# An antibody Fv at the surface of an OsmC family protein

The target is an OsmC family protein with the sequence: MIKIELERVDGDYGFEAKDANGHTVRLDTSVEGGGTNFGVRPMQMLLMGLGGCSGIDIVSILKKQRQTIEGFSMKIEGEREAGKEPSIWKNVTIVFELTGNIDPDKAKRACELSMDKYCSVAETLRRAGGELKWEVRVNQLTIDNKQ

The starting antibody Fv is: VH: QVQLQQSDAELVKPGASVKISCKASGYTFTKFWMHWAKQKPEQGLEWIGYINPRTGDTKYNEKFKGKATLTADKSSSTAYMQLNSLTSEDSAVYFCKRALSGHWGQGTTLTVSS VL: DIQMTQSPASLSVSVGETVTITCRASENIGTNLAWYQQKQGKSPQLLVYAASYLVDGVPSRFSGSGSGTQYSLKINSLQSEDFGSYYCQHVDDDSYTFGGGTRLEIK

Predicted complex (target, then binder):
Amino acid sequence: MIKIELERVDGDYGFEAKDANGHTVRLDTSVEGGGTNFGVRPMQMLLMGLGGCSGIDIVSILKKQRQTIEGFSMKIEGEREAGKEPSIWKNVTIVFELTGNIDPDKAKRACELSMDKYCSVAETLRRAGGELKWEVRVNQLTIDNKQ
Amino acid sequence: QVQLQQSDAELVKPGASVKISCKASGYTFTKFWMHWAKQKPEQGLEWIGYINPRTGDTKYNEKFKGKATLTADKSSSTAYMQLNSLTSEDSAVYFCKRALSGHWGQGTTLTVSS
Amino acid sequence: DIQMTQSPASLSVSVGETVTITCRASENIGTNLAWYQQKQGKSPQLLVYAASYLVDGVPSRFSGSGSGTQYSLKINSLQSEDFGSYYCQHVDDDSYTFGGGTRLEIK
Repeated sequence: MIKIELERVDGDYGFEAKDANGHTVRLDTSVEGGGTNFGVRPMQMLLMGLGGCSGIDIVSILKKQRQTIEGFSMKIEGEREAGKEPSIWKNVTIVFELTGNIDPDKAKRACELSMDKYCSVAETLRRAGGELKWEVRVNQLTIDNKQ
Repeated sequence: QVQLQQSDAELVKPGASVKISCKASGYTFTKFWMHWAKQKPEQGLEWIGYINPRTGDTKYNEKFKGKATLTADKSSSTAYMQLNSLTSEDSAVYFCKRALSGHWGQGTTLTVSS
Repeated sequence: DIQMTQSPASLSVSVGETVTITCRASENIGTNLAWYQQKQGKSPQLLVYAASYLVDGVPSRFSGSGSGTQYSLKINSLQSEDFGSYYCQHVDDDSYTFGGGTRLEIK
């Protein structure tokens, strides 16, 4: 059983969350909604989890394939569903940017395996009704998951 | 624009030490490894080592262990290579290079002469 | 300790000819190989990574091939701007060994 503890620590809506090992994350609402810019918006944390989960998978897969990653970053964009409350992530796009001596076909396959099979956050978002798309860039060469 | 600006050419005597700098701009310094290479005038590249500027971790070509020391200063976005106990065999052009991506410094010429 | 043996050491060719430069690794390195071009007085430039993938902006007359222990860089229809030195490099977490280089001279 995984346990997470939260405590309100800043203003009306600022929370600090802790895992069992003492790692912390700060959460808040928007300034327009009464927050103080203390932390991450809760819905945005789902996208941070997507990047973390898929990024870890991709590093693990590429290391097993003897690919050398000398740089790795991700950019995620999300759109909420319109006209509903509560609204979910409707469309999410993630761009994986890899630098190193990495075979682009292996990079594409690692992203496919993570996003389609191993990443529990990706699966959770899809089961909630979200559509996930991705592309990977290797040394700035674009490779995507289209048709 | 990614730039790697290396320090000026050095003329030094045998037995001395030198510290060559590589100042990075146009990108986040800590996101990529920094490599160093040696090139003698008669052609030929040798890999010296790399540093991960985020963690300070280094890896050296066995040939250069004890000869070269790699460091990085996050606050100035500058990588350094110190070469010790210089001999005429150390006379070469030295390059820094950001990861595999093809961004190289302009080279620093070291001349070791008595 | 991977050794990279590159040949030929030098080559004189005319514009329009096809050139092949080879690189042999002392053991199987898969696709852990890059190719560089260095023009006189300049820093090297990456041409090919993962043995066969061209960097953006590299002319399509360049191609890399090979796996295991034998690798080649081919230049079809050589142009005057292609002269200079070429290097292969083993690229792995533990090893970044360069080949000895090939000087390509235009007749």

The site spans the target's loops around Thr68 and Asn101, strand residues including Glu70, Thr99 and Val138, and the helix at Pro104. Antibody residues carry the prefix H: (heavy) or L: (light), target residues carry none, and numbering is sequential along each chain. All structures and binding outcomes here are computed, not measured. Each variant is compared with the parent, the best design so far.

## Around Asn101 and Pro104

The first variant, H:L100R/L:A50T/L:D56A, is a far poorer predicted binder. In the parent, H:Leu100 lies against Gly100 and Asn101, L:Ala50 sits against Asp103 and hydrogen bonds to Asn101 through its backbone, and L:Asp56 makes no lasting contact. The variant cannot be placed reliably. Larger side chains may crowd Asn101, but the changes cannot be separated.

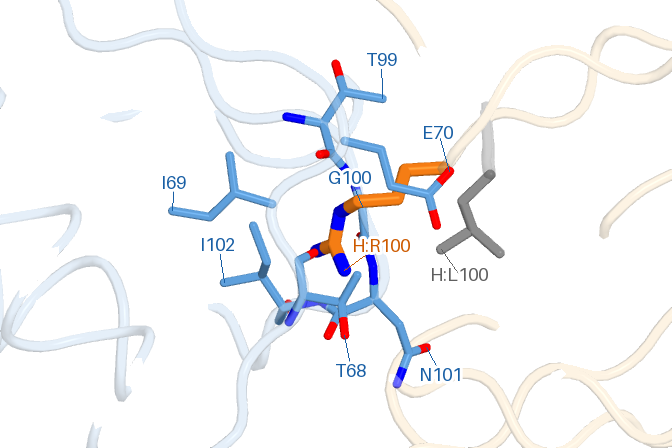
H:L100R overlaid on the parent's pose near Glu70, Gly100 and Asn101, with the old side chain gray, the new one orange and target residues blue. Throughout, dashed lines are the polar contacts of just the one model drawn; a bond that most other predictions lack is treated as absent in the text.

L:N32Y is expected to reduce affinity sharply. L:Asn32, in CDR-L1, only grazes Arg66, Gln67 and Asn101, yet tyrosine leaves the pose uncertain. The space between these loops may be unable to take a ring.

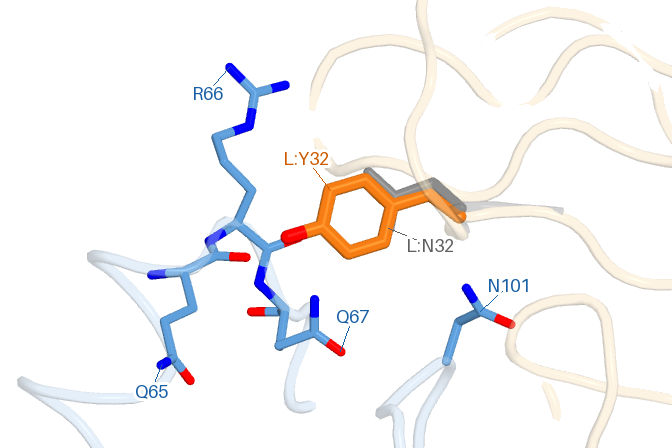
L:N32Y overlaid on the parent's pose beside Arg66, Gln67 and Asn101.

L:Y49S is predicted to be strongly deleterious. The framework residue L:Tyr49 covers Pro104, Val138 and Asn139 and hydrogen bonds to the Val138 backbone. Serine is probably too short for either role, and no dependable complex emerges.

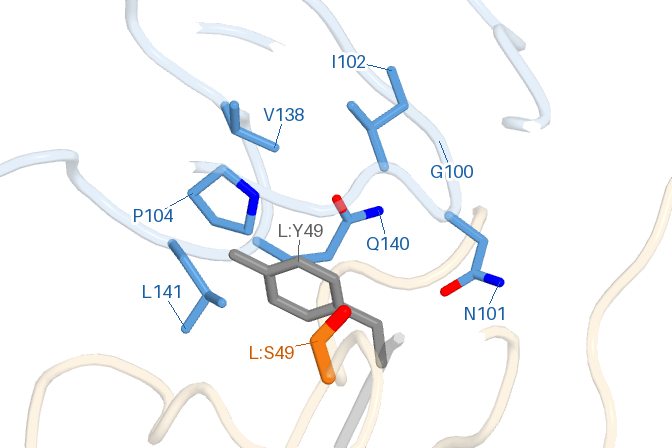
L:Y49S near Pro104 and Val138.

L:N32T is predicted to be harmful, though less so than tyrosine, and its pose is also unresolved. Threonine is small and polar, so bulk alone seems insufficient to explain this position. The shape or hydrogen bonding of the asparagine amide may matter.

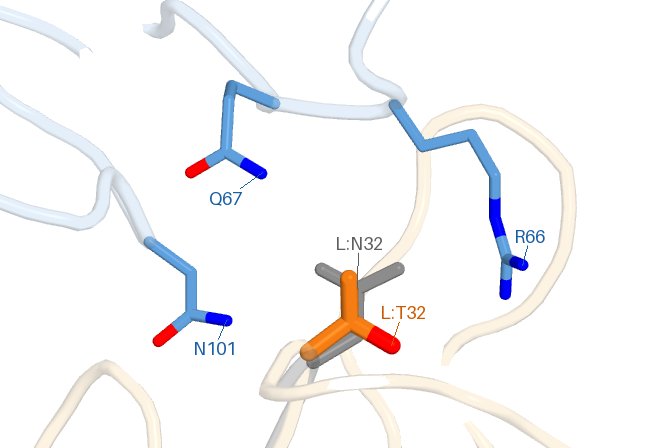
L:N32T beside Arg66, Gln67 and Asn101.

## The strands and their neighboring loops

H:F32Y is predicted to be neutral, and the parent is kept. H:Phe32, in CDR-H1, rests on Gly71 and Thr99. Tyrosine keeps only the Thr99 contact, while H:Lys31 gains a hydrogen bond to Ser73, so loss and gain may cancel.

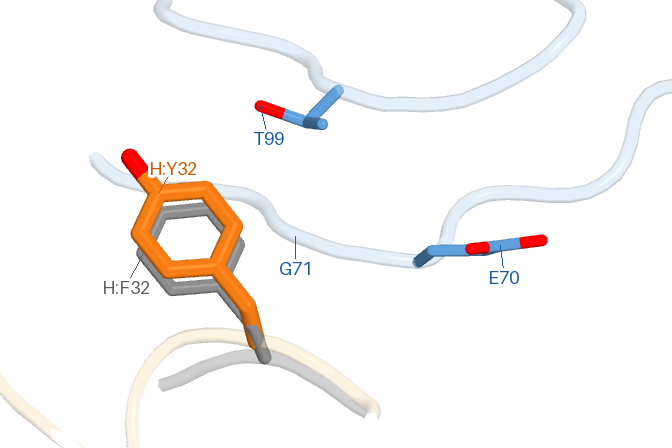
H:F32Y next to Gly71 and Thr99.

L:Y49L is predicted to destabilize the complex greatly, and yields no trustworthy pose. Leucine is hydrophobic but lacks tyrosine's flat ring and hydroxyl, suggesting that the Pro104 and Val138 patch needs more than nonpolar bulk.

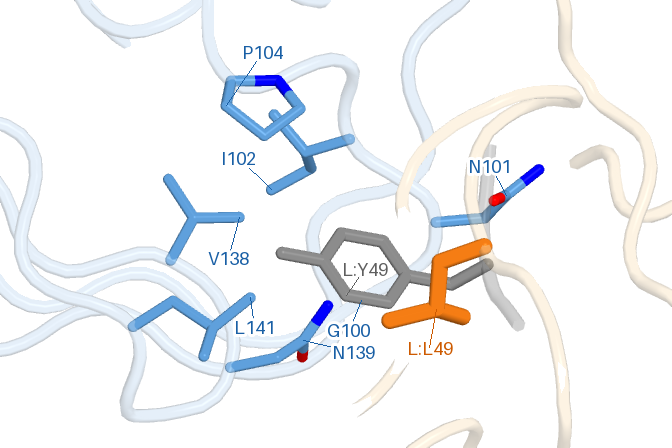
L:Y49L near Pro104, Val138 and Asn139.

The variant L:T31I/L:Y49G/L:Y96F is a much poorer predicted binder, with no clear placement. In the parent, the L:Thr31 backbone hydrogen bonds to Asn101, and L:Tyr96 brushes Thr68 and Glu70. Losing the L:Tyr49 side chain could suffice, given the serine and leucine results, although the other changes may contribute.

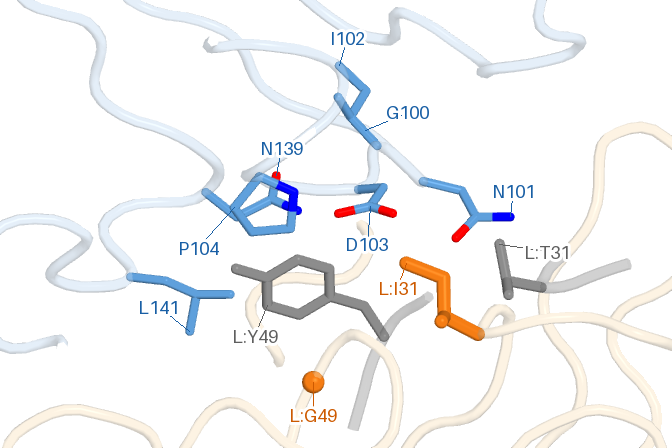
L:Y49G and L:T31I near Asn101, Pro104 and Asn139.

H:S101P/L:Y49F/L:A50T is expected to reduce affinity severely, and its pose is undetermined. Proline constrains CDR-H3 where H:Ser101 skims Thr99, phenylalanine lacks the hydroxyl available to bond with Val138, and threonine adds a branch beside Asp103. Any of these could be responsible.

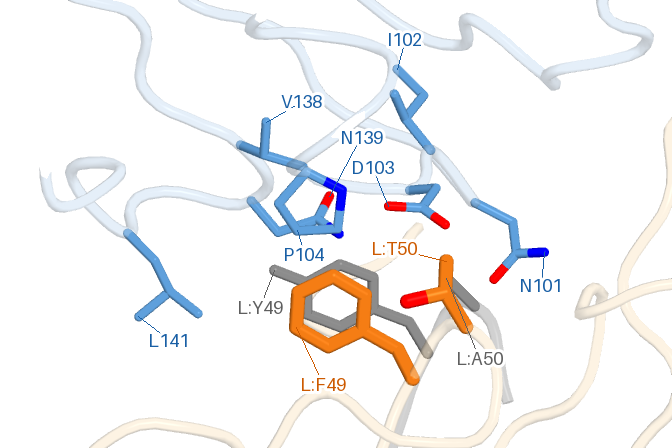
L:Y49F and L:A50T near Asn101, Asp103, Pro104 and Val138.

## CDR-H3 and the Asn101 and Glu70 contacts

H:G102N is predicted to be highly beneficial and becomes the parent. Neither glycine nor asparagine at this CDR-H3 position touches the target consistently, so contacts do not explain the gain. Replacing a flexible glycine might steady the loop that carries H:Ala99 and H:Leu100.

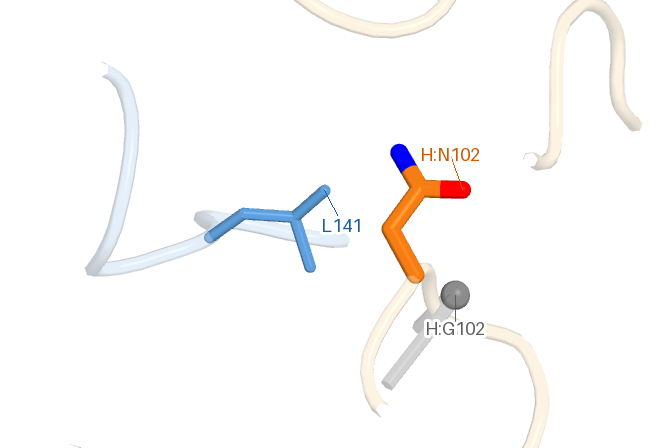
H:G102N near Leu141, with the earlier binder overlaid on the new pose.

L:A50L is predicted to be very harmful. Alanine lets CDR-L2 lie against Asp103 with its backbone bonded to Asn101, whereas leucine gives no reliable pose. A larger side chain probably pushes the loop away, which would also fit both threonine-containing variants at this position.

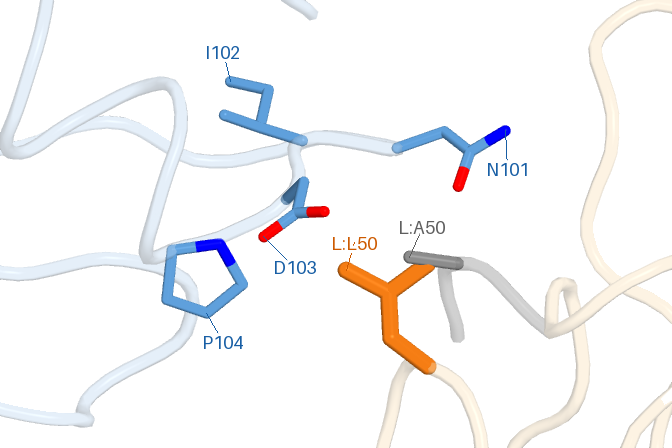
L:A50L beside Asn101 and Asp103.

H:W33Y/L:T31E/L:L33Y is predicted to destabilize the complex substantially, leaving its arrangement unclear. H:Trp33 lies across Thr68 and Glu70 and shares a backbone hydrogen bond with Glu70, and tyrosine offers a smaller ring. L:T31E brings negative charge toward the acidic Asp103 region, while L:L33Y enlarges a residue that just reaches Asn101. Their individual effects are unknown.

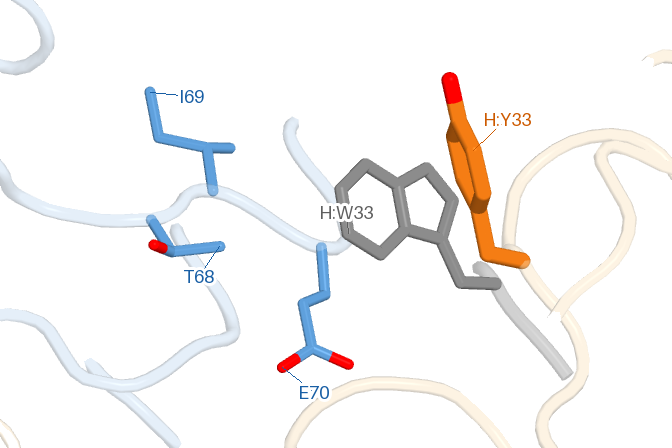
H:W33Y overlaid on the parent's pose beside Thr68, Ile69 and Glu70.

## From Thr68 to the Pro104 helix

L:D93E is expected to enhance affinity and is carried forward. This CDR-L3 residue keeps its backbone hydrogen bond to Thr68, and L:Tyr96 now settles against Glu70. The longer glutamate may also bring its charge closer to Lys63, though no salt bridge is established at this stage.

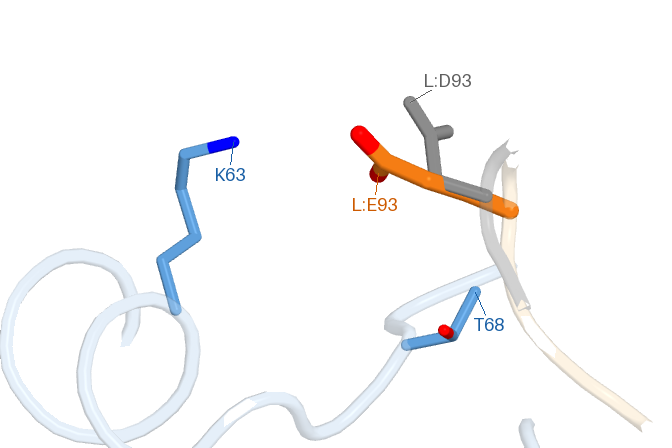
L:D93E near Lys63 and Thr68.

L:Y53H is predicted to be harmless but offers no gain, so tyrosine stays. L:Tyr53 hydrogen bonds to Asp103 and Asp105 and leans on Asp103 and Pro104. Histidine retains the Asp103 bond and the Pro104 contact, suggesting that the Asp105 bond is dispensable.

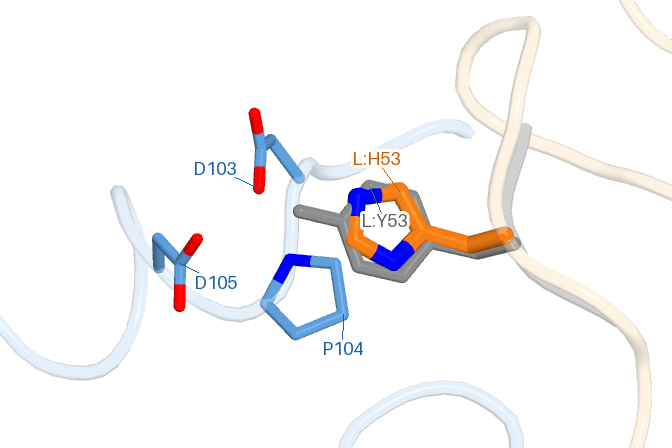
L:Y53H beside Asp103, Pro104 and Asp105.

H:R98N/H:A99V/L:Y49F is a far poorer predicted binder whose pose remains in doubt. H:Arg98 has no steady target contact, H:Ala99 fits against Glu70, and L:Tyr49 covers its usual patch. Valine may crowd Glu70, or the missing hydroxyl may matter, but phenylalanine is never tested alone at this position.

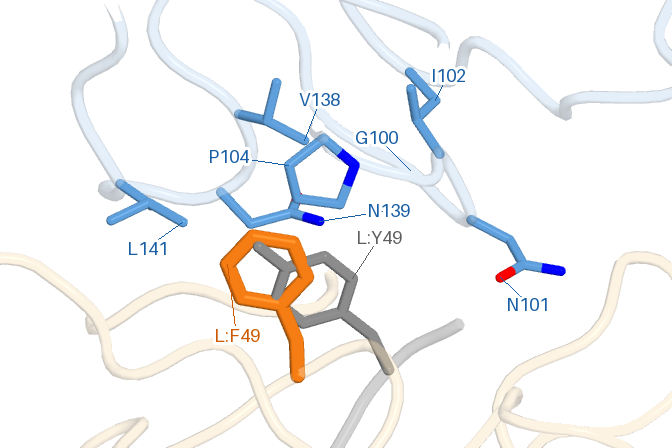
L:Y49F near Pro104, Val138 and Asn139.

L:N32A is predicted to be deleterious. Asparagine lightly contacts Arg66 and Asn101, whereas alanine reaches only Asn101. With larger, branched and smaller replacements all disfavored, the amide appears particularly suited to this gap.

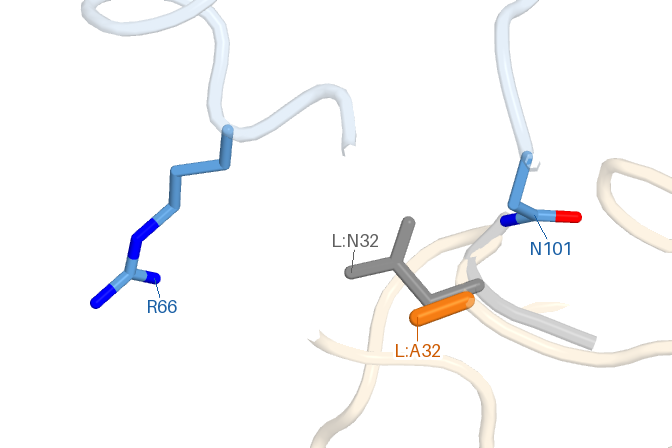
L:N32A beside Arg66 and Asn101.

H:R54F/L:D92S/L:Y96N is predicted to be helpful and becomes the parent. Neither residue at H:54 holds a target contact. L:Asp92, initially salt-bridged to Arg66, by now only grazes Arg66 and Thr68, and serine keeps the light Thr68 contact. L:Asn96 gives up tyrosine's hydrogen bond and packing with Glu70, while H:His35 gains packing there. Glu70 may sit better against the heavy chain, but no single change can be credited.

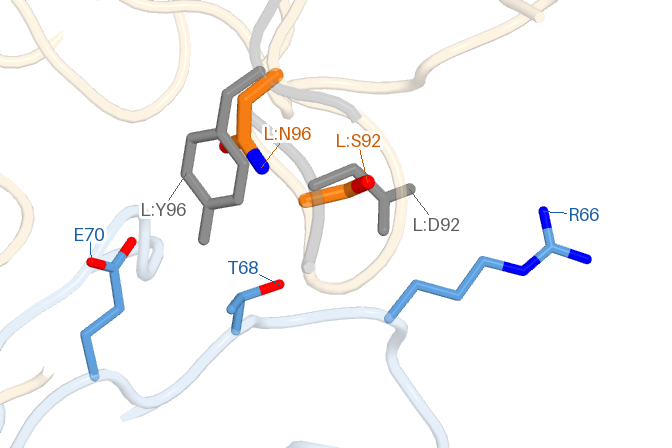
L:Y96N and L:D92S near Arg66, Thr68 and Glu70.

## The assembled interface

The best design overall carries H:R54F/H:G102N/L:D92S/L:D93E/L:Y96N and is a far better predicted binder than the starting Fv. In its confidently modeled interface, L:Glu93 forms a salt bridge with Lys63 and L:Asn32 hydrogen bonds to the Arg66 backbone.

Its sequence is: VH: QVQLQQSDAELVKPGASVKISCKASGYTFTKFWMHWAKQKPEQGLEWIGYINPFTGDTKYNEKFKGKATLTADKSSSTAYMQLNSLTSEDSAVYFCKRALSNHWGQGTTLTVSS VL: DIQMTQSPASLSVSVGETVTITCRASENIGTNLAWYQQKQGKSPQLLVYAASYLVDGVPSRFSGSGSGTQYSLKINSLQSEDFGSYYCQHVSEDSNTFGGGTRLEIK

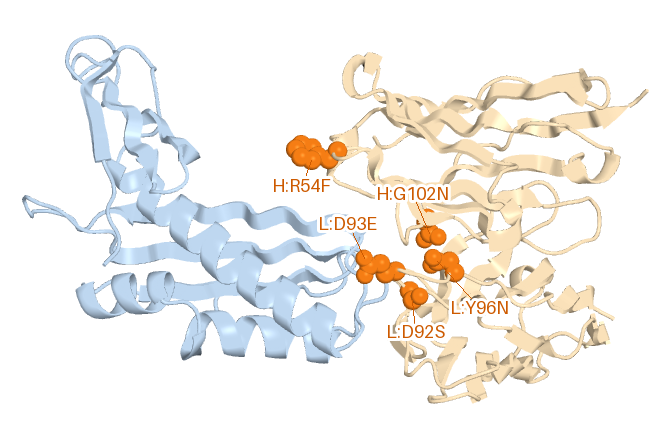
The final complex, with the target pale blue, the binder pale orange and side chains that differ from the start as orange spheres.

The predictions favor a binder that preserves the contacts around Glu70 and Asn101. Glu70 is enclosed by H:Trp33, H:His35 and H:Ala99 and bonded to the H:Leu100 backbone. Asn101 is held by the backbones of L:Thr31 and L:Ala50, with H:Leu100 and L:Val91 alongside. The clearest side-chain preferences are tyrosine at L:49 over Pro104 and Val138, a small alanine at L:50, and asparagine at L:32. Phenylalanine or tyrosine serves at H:32, as does tyrosine or histidine at L:53.

Predicted gains come from the margins: asparagine at H:102, glutamate at L:93 facing Lys63, and the combined changes at H:54, L:92 and L:96. The models argue against removing the ring at L:49, adding bulk at L:50, or treating L:Asn32 as expendable because its initial contacts look slight.